Side-chain replacements in a nanobody against molybdopterin synthase

A methionine at the very start of the target chain sits in the binding site, on a short strand with helices nearby. The target is the molybdopterin synthase catalytic subunit from a Gammaproteobacteria bacterium, and the binder is a nanobody.

Target sequence: MIKLSKNPFNPYQELAKWTKIQENGKYGACCNFIGTMRDFNLSDNVTHMSLQHYDKMTIKQLENITKICQDKFKIIDSLMIHRIGDIEPNDTIVLIATISAHRDEAFKSCRFLIEELKHKATFWKQETLKNTQKRWVLGN

Starting nanobody: QVQLVESGGGLVQPGRSLRLSCAASGYDFDGLPMAWYRQAPGKQRELVASIFDDDITDYADSVKGRFTISRDNGKNTVYLQMNSLKPEDTAVYYCNVQGTRYWGQGTQVTVSS

The two are predicted to dock like this:
Amino acid sequence: MIKLSKNPFNPYQELAKWTKIQENGKYGACCNFIGTMRDFNLSDNVTHMSLQHYDKMTIKQLENITKICQDKFKIIDSLMIHRIGDIEPNDTIVLIATISAHRDEAFKSCRFLIEELKHKATFWKQETLKNTQKRWVLGN
Amino acid sequence: QVQLVESGGGLVQPGRSLRLSCAASGYDFDGLPMAWYRQAPGKQRELVASIFDDDITDYADSVKGRFTISRDNGKNTVYLQMNSLKPEDTAVYYCNVQGTRYWGQGTQVTVSS
């Protein structure tokens, strides 16, 4: 499942909702990663972030990453939720989860998804510093 | 279990409109990331449109400005309004929960004089 959200979201509630759609007794492991906005980057204090993405490119990249993950690791399902728009410190930026029959596939697939997201998915982000200066930063 | 059923396909002349529907069941549809895909004969399935939480939408370049994705969470239904149809839009159209294995069986759209 691939989601984009302009609004703050609770990753634990999203995990609970997503796991309810899964068939009972078919998975034995769930691995997840939660990325949050820090109040610092590049040795500066960061008070606000705006994420911009190129919709067609970002969605297609997330689909390709998900498809490769499903073909490479015997997972039952995956979840990827990414925040877009205006983000504040401690906001959840990304939730990744994978479910599989066994723990090894869950760990490997979850790690694969976050690493591929960081290297292949393109987000342009504008950071607002504590001194009110703005800068563009490529990546996550 | 999640089930998706597409409807509203048919044969139409170029320049006409169709509205596709995808009814979802067995899941809370509110906030569900929904997509339309299409597959022409001998081609790979391609993303046409996506709709996310907060009515965030995305479109393929080939349909932008002609097609509109929308939803009615009260009816657990997603729509694809297809205006100014071209012969190149001829395909089987599939509803999907974005990035999952949950697909409908598809509905045929044929644009021909």
């Amino acid at each position: 499942m691939i989601k984009l959200s302009k609004n703050p979201f609770n990753p634990y509630q999203e995990l609970a909702k997503w796991t309810k759609i899964q068939e009972n007794g078919k998975y034995g492991a769930c691995c997840n990663f939660i990325g949050t906005m820090r109040d610092f980057n590049l040795s500066d204090n960061v008070t606000h972030m705006s994420l911009q993405h190129y919709d067609k490119m970002t969605i297609k990249q997330l689909e390709n990453i998900t498809k490769i993950c499903q073909d490479k690791f015997k997972i039952i399902d995956s979840l990827m939720i990414h925040r877009i728009g205006d983000i504040e410190p401690n906001d959840t930026i990304v939730l990744i989860a994978t479910i599989s029959a066994h723990r090894d596939e869950a760990f490997k697939s979850c790690r694969f998804l976050i690493e591929e997201l960081k290297h292949k998915a393109t987000f342009w982000k504008q950071e607002t510093l504590k001194n009110t200066q703005k800068r563009w930063v490529l990546g996550n | 279990q999640v089930q998706l059923v597409e409807s509203g396909g048919g044969l139409v002349q170029p320049g006409r409109s169709l509205r596709l529907s995808c009814a979802a069941s067995g899941y809370d549809f509110d906030g569900l990331p929904m997509a339309w895909y299409r597959q022409a004969p001998g081609k790979q399935r391609e993303l046409v449109a996506s709709i996310f939480d907060d009515d965030i939408t995305d479109y393929a370049d080939s349909v932008k400005g002609r097609f509109t994705i929308s939803r009615d969470n009260g009816k657990n239904t997603v729509y694809l309004q297809m205006n100014s149809l071209k012969p190149e839009d001829t395909a089987v159209y599939y509803c999907n929960v974005q990035g999952t294995r949950y697909w409908g069986q598809g509905t045929q759209v044929t644009v021909s004089s």

All structures and effects on binding here are computed, not measured, and reflect how a structure prediction model judges the interface. Residues are numbered sequentially along each chain, without an antibody numbering scheme. Each candidate is made from, and compared with, the template, meaning the best design so far. Replacements are always in the binder.

Problem: Thr100 in CDR3 rests against target Met1. What does Thr100Ser do?

Solution: The predicted effect is neutral, and the template stays. Serine only grazes target Met1 and Asp77, which suggests that the threonine methyl group adds little.

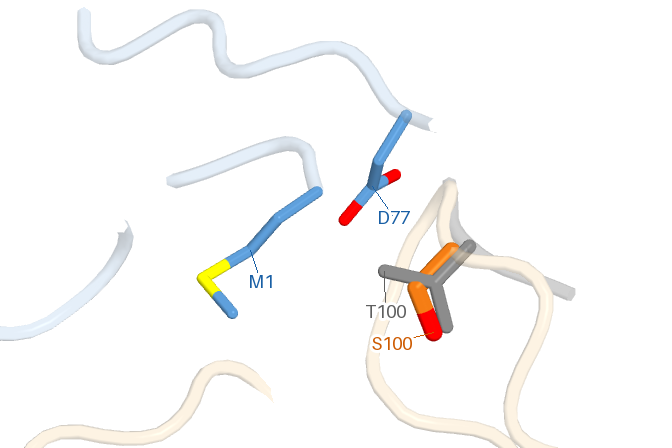
Thr100Ser beside target Met1 and Asp77, with the old side chain gray, the new one orange and target residues blue. Dashes in these pictures mark polar contacts in a single prediction; the description keeps to bonds found in a majority of the models.

Problem: Gln98 in CDR3 lies against target Ile2, pairs with its backbone and hydrogen-bonds to target Glu63. How does Gln98Leu fare?

Solution: It outperforms in silico and becomes the template. Leucine keeps both Ile2 contacts but gives up the bond to Glu63, which binder Leu47 now touches. Binder Asp53 also loses its salt bridge to target Lys3. A nonpolar side chain may suit this spot because it is cheaper to remove from water than an amide.

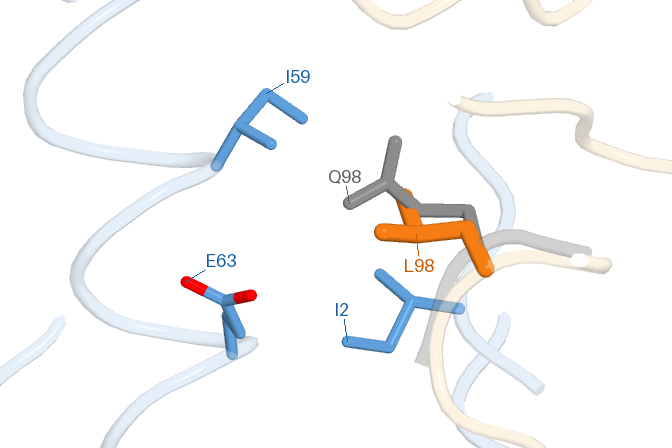
Gln98Leu with target Ile2, Ile59 and Glu63.

Problem: With Leu98 in place, binder Thr100 still leans on target Met1. What does Thr100Ser do in this setting?

Solution: The calculation again has no preference, so threonine remains. Serine brushes target Met1 and Asp77, while binder Val97 moves against Met1 and may make up for the smaller side chain.

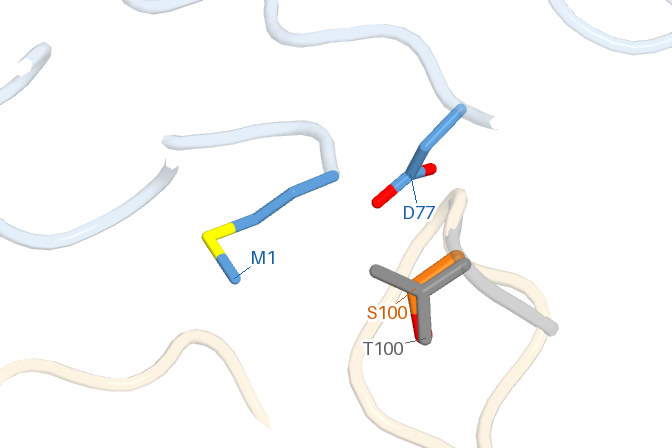
Thr100Ser with target Met1 and Asp77.

Problem: Leu32 in CDR1 only just reaches target Met1, which binder Thr100 contacts more fully. What follows from combining Leu32Phe and Thr100Ser?

Solution: The predicted effect is positive, and both replacements enter the template. The binder shifts, Phe32 spreads over target Met1, Ile2, Lys3 and Leu79, and Ser100 meets Met1. Binder Asp28 gains a salt bridge to target Lys3, though it also nears the like charge of target Glu14. Since Thr100Ser alone is neutral on the same template, the broad aromatic ring is the likelier source of the gain.

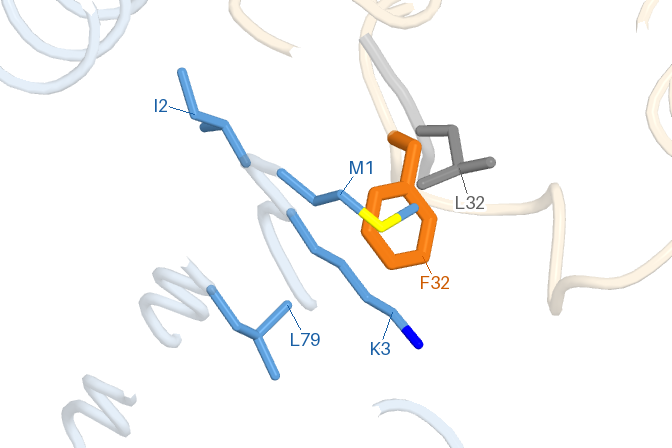
Leu32Phe with target Met1, Ile2, Lys3 and Leu79, the old binder laid onto the new pose.

Problem: Tyr102 in CDR3 contacts target Met1, Ile21 and Asp77, and hydrogen-bonds to target Gln22 and Asp77. What is the effect of Tyr102Leu?

Solution: The candidate is strongly disfavored by the calculation and is set aside. Leucine finds no lasting contact with the target, and the binder changes position. It probably lacks the reach of the ring, and it has no hydroxyl for hydrogen bonding.

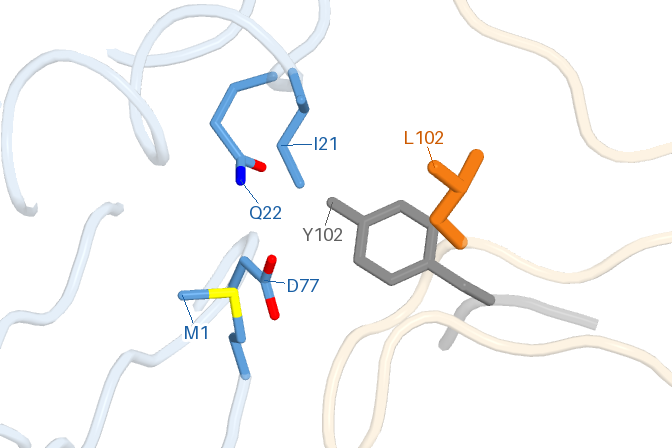
Tyr102Leu with target Met1, Ile21, Gln22 and Asp77.

Problem: Asp58 in CDR2 forms a salt bridge with target Lys56. How does Asp58Tyr compare?

Solution: It underperforms in silico, so aspartate stays. Tyrosine lies against target Asp55 and Ile59 in an altered pose, with binder Phe32 meeting target Lys17, Trp18 and Ile21. The new packing apparently does not repay the loss of a charge pair.

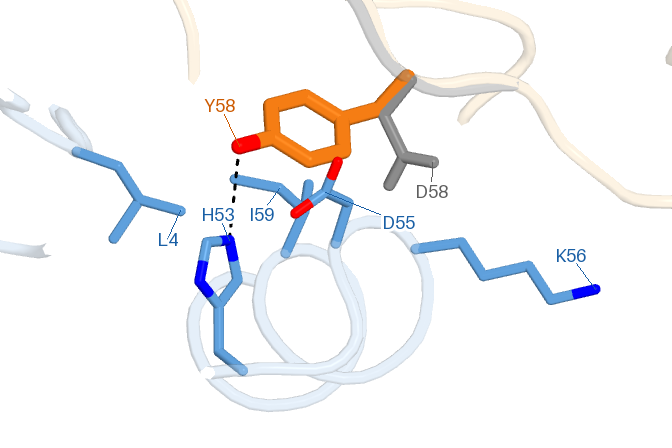
Asp58Tyr with target Leu4, His53, Asp55, Lys56 and Ile59, the old binder laid onto the new pose.

Problem: Ile56 in CDR2 sits against target Tyr54, Asp55, Lys56 and Ile59. What happens with Ile56His?

Solution: The predicted effect is negative, and the template is unchanged. Histidine contacts target Leu4 and Lys6 instead, and the binder moves, taking its Tyr27 off target Met1. The polar ring may fit poorly in the space that isoleucine occupies.

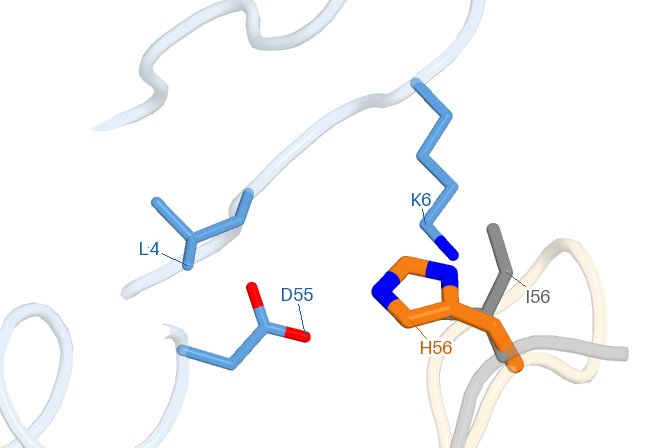
Ile56His with target Leu4, Lys6 and Asp55, the old binder laid onto the new pose.

Problem: Binder Leu98 now rests against target Glu63. What does Leu98Arg bring?

Solution: Arginine is disfavored by the calculation, and leucine is kept. The new side chain forms a salt bridge with Glu63 and touches target Ile59, but the backbone bond between binder Gly31 and target Leu4 is among the contacts lost. Fitting a long, charged residue here seems to cost more than the salt bridge returns.

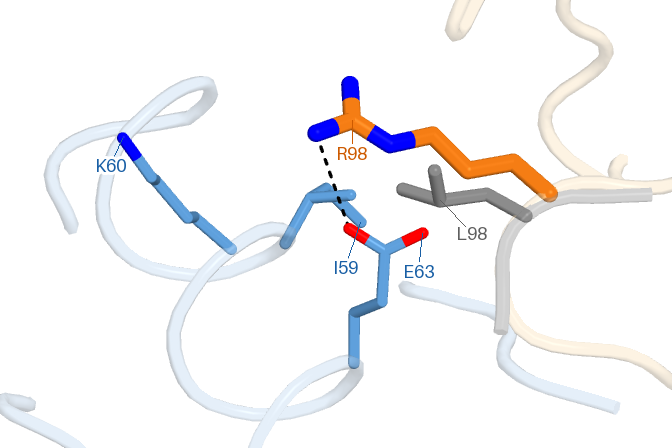
Leu98Arg with target Ile59, Lys60 and Glu63.

Problem: Binder Phe32 covers target Met1, Ile2, Lys3 and Leu79, while Gly99 in CDR3 skims target Ile2, Glu63, Thr66 and Gln70. How do Phe32Gly and Gly99Gln fare together?

Solution: The predicted effect is strongly negative, and neither is kept. The model cannot place the binder reliably, so there are no new contacts to interpret. Losing the ring, crowding position 99, or both could be responsible.

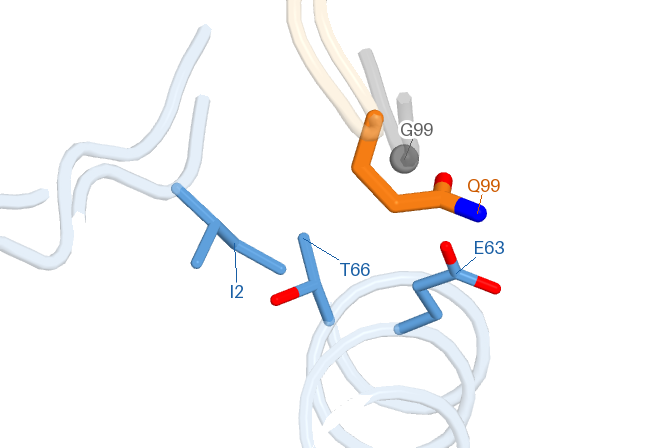
Gly99Gln with target Ile2, Glu63 and Thr66.

Problem: Asp53 in CDR2 pairs its charge with target Lys6. What is the result of Asp53Gly?

Solution: This candidate underperforms by a wide margin in silico and is dropped. Glycine makes no stable target contact, and binder Gly31 loses its backbone bond to target Leu4. The salt bridge may anchor CDR2, and glycine could also loosen the loop.

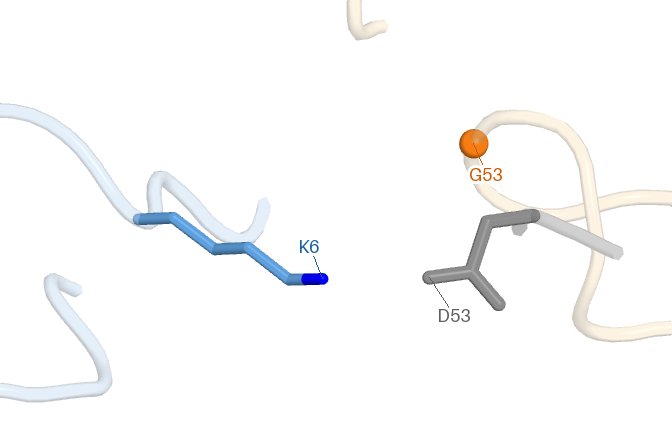
Asp53Gly with target Lys6.

Problem: Binder Gly99 lightly contacts target Ile2, Glu63, Thr66 and Gln70. What does Gly99Asn do?

Solution: It is heavily disfavored by the calculation, so glycine stays. Asparagine touches target Thr66 and makes a backbone bond with target Met1. However, hydrogen bonds from binder Tyr37 to target Glu63 and from binder Tyr102 to target Asp77 disappear. A side chain here probably disturbs the fit of the surrounding residues.

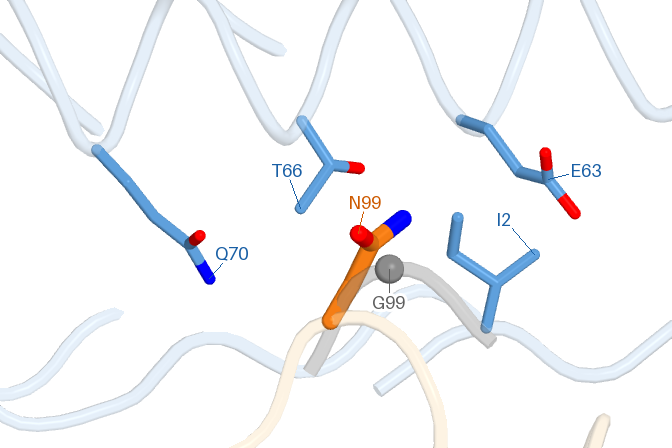
Gly99Asn with target Ile2, Glu63, Thr66 and Gln70.

Problem: Asp28 in CDR1 forms salt bridges with target Lys3 and Lys17 and lies near target Glu14, while binder Leu98 touches target Glu63. What comes of Asp28Thr with Leu98Gln?

Solution: The pair has a large negative predicted effect, and the template holds. Threonine has no steady partner, while glutamine regains its earlier contacts with target Ile2 and Glu63. The pose changes, and binder Phe32 leaves Ile2. Undoing the earlier leucine gain and removing the salt bridges may both contribute, but this candidate cannot separate them.

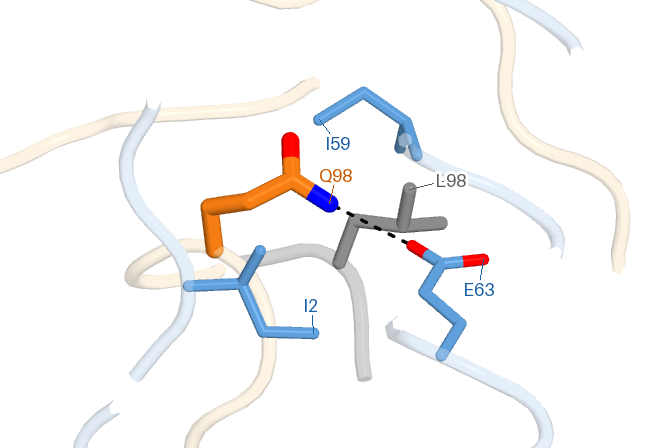
Leu98Gln with target Ile2, Ile59 and Glu63.

Problem: Gly31 in CDR1 shares a backbone hydrogen bond with target Leu4. How does Gly31Trp perform?

Solution: Tryptophan underperforms in silico and is not adopted. It leans on target Lys17, and its backbone bonds to target Lys3 as the binder shifts. The bulky ring may pull the loop out of alignment with the target strand.

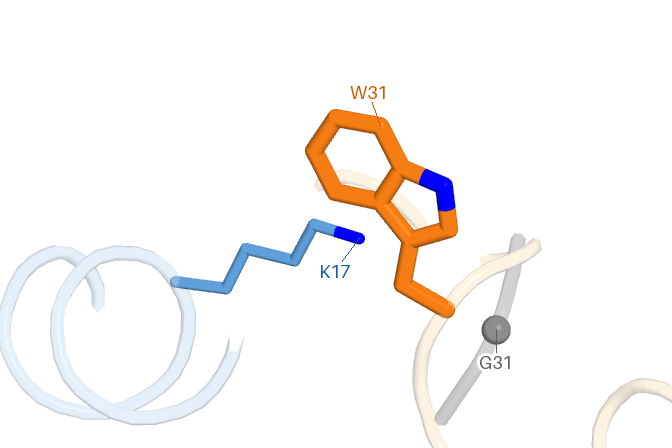
Gly31Trp with target Lys17, the old binder laid onto the new pose.

Problem: Pro33 in CDR1 touches target Ile59. What is the effect of Pro33Leu?

Solution: The replacement is favored by the calculation and joins the template. Leucine keeps the Ile59 contact, packs against target Ile2 and forms a backbone hydrogen bond with it. Proline has no backbone NH to donate, so replacing it plausibly lets the loop pair with the target strand. Binder Tyr27 gains target Lys17 and Trp18, and binder Phe29 reaches target Met1. Binder Asp28 loses both salt bridges along with its closeness to target Glu14, so those bridges appear dispensable here.

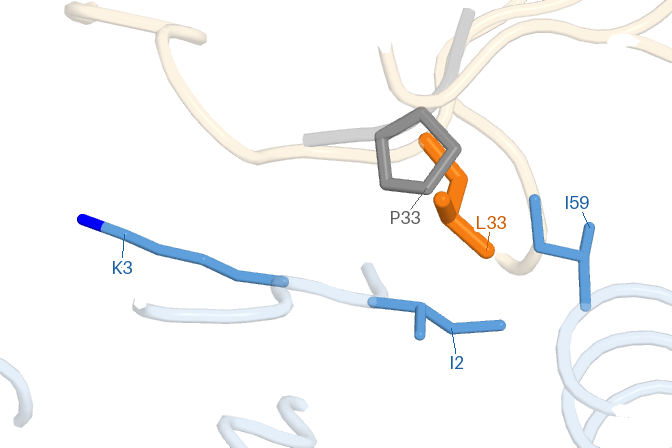
Pro33Leu with target Ile2, Lys3 and Ile59.

Problem: In this template, binder Ile56 contacts target Tyr54, Asp55 and Ile59. What happens with Ile56Gly?

Solution: The two designs perform about equally in silico, and isoleucine stays. Glycine retains only a faint contact with Ile59. Packing at this position seems to matter little, so the earlier histidine result more likely reflects a poor fit than the absence of isoleucine.

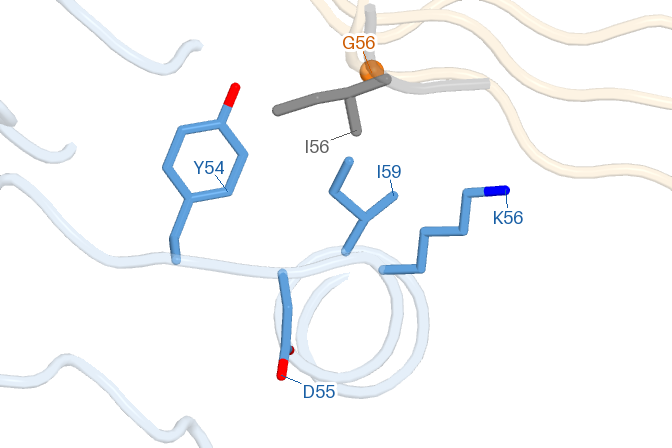
Ile56Gly with target Tyr54, Asp55, Lys56 and Ile59.

Problem: Binder Leu98 still lies against target Glu63. How does Leu98Val compare?

Solution: The prediction hardly changes, and leucine remains. Valine keeps the Glu63 contact, and binder Ser50 gains a hydrogen bond to the same residue, while binder Phe52 trades target Lys6 and Ile84 for Ile2. Either aliphatic side chain appears to serve.

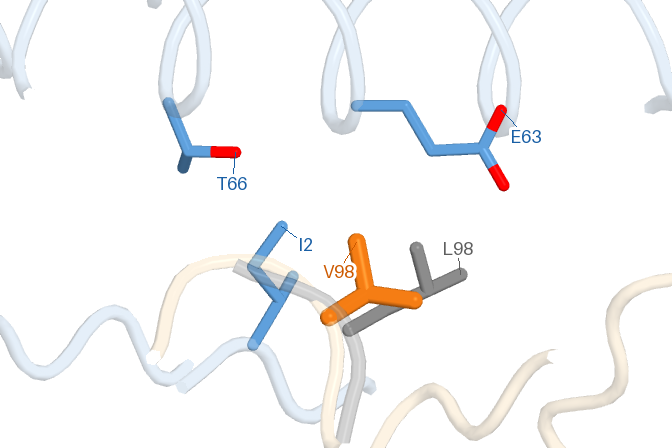
Leu98Val with target Ile2, Glu63 and Thr66.

Problem: Binder Tyr102 now rests on target Met1 and Ile21. What does Tyr102Pro do?

Solution: The predicted effect is sharply negative, and tyrosine is retained. Proline makes no persistent target contact, and binder Arg101 loses its hydrogen bond to target Gln22. Taken with the leucine result, this points to a need for the ring's packing, though proline may also distort the backbone.

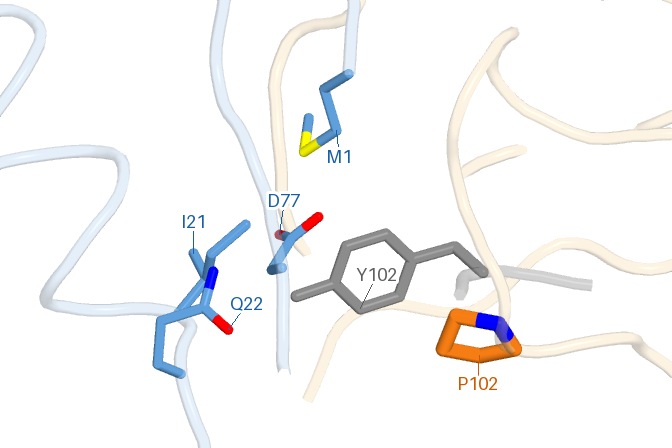
Tyr102Pro with target Met1, Ile21, Gln22 and Asp77.

Problem: Phe52 in CDR2 sits among target Leu4, Lys6, Tyr54 and Ile84. What follows from Phe52Tyr?

Solution: It is neither favored nor disfavored by the calculation, so the template stands. Tyrosine keeps the same packing and adds a hydrogen bond to the backbone of Leu4. That bond may only offset the cost of taking the hydroxyl out of water.

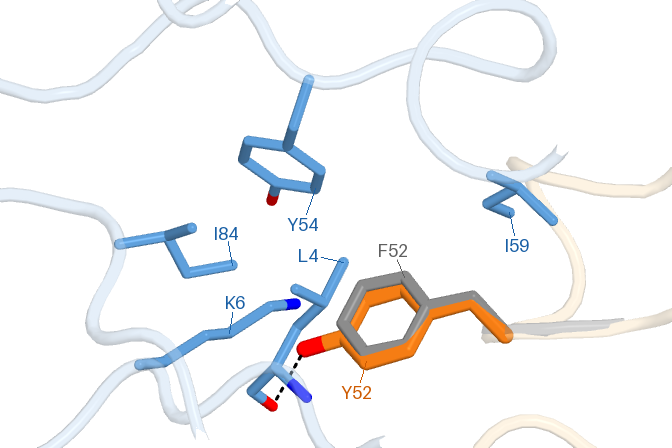
Phe52Tyr with target Leu4, Lys6, Tyr54, Ile59 and Ile84.

The best design overall carries Leu32Phe, Pro33Leu, Gln98Leu and Thr100Ser. It far outperforms the starting nanobody in silico, and its interface is predicted with confidence.

Final nanobody: QVQLVESGGGLVQPGRSLRLSCAASGYDFDGFLMAWYRQAPGKQRELVASIFDDDITDYADSVKGRFTISRDNGKNTVYLQMNSLKPEDTAVYYCNVLGSRYWGQGTQVTVSS

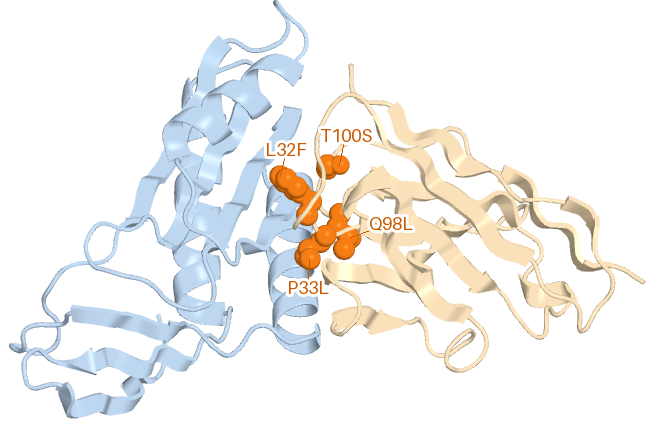
The final complex, with the target pale blue, the binder pale orange and side chains that differ from the start as orange spheres.

Against this target, the predictions favor a binder that pairs its backbone with the first strand and surrounds that strand with nonpolar side chains. Binder Gly31, Leu33 and Gly99 bond to the backbones of target Leu4, Ile2 and Met1, respectively, while the rings of binder Tyr27, Phe29, Phe32 and Tyr102 gather around Met1. The preferred binder residues are phenylalanine at 32, tyrosine at 102, leucine with its backbone NH at 33, leucine or valine at 98, and phenylalanine or tyrosine at 52. Aspartates are favored at 53 and 58, where they meet target Lys6 and Lys60 in the final model. Binder position 100 tolerates serine or threonine, and position 56 tolerates glycine.

The predictions argue against adding bulk at binder glycines 31 and 99, placing glutamine or arginine at 98 or histidine at 56, and removing the ring at 102 or the acids at 53 and 58. An extra hydrogen bond or salt bridge does not by itself improve predicted binding, so each needs to be weighed against the contacts it displaces.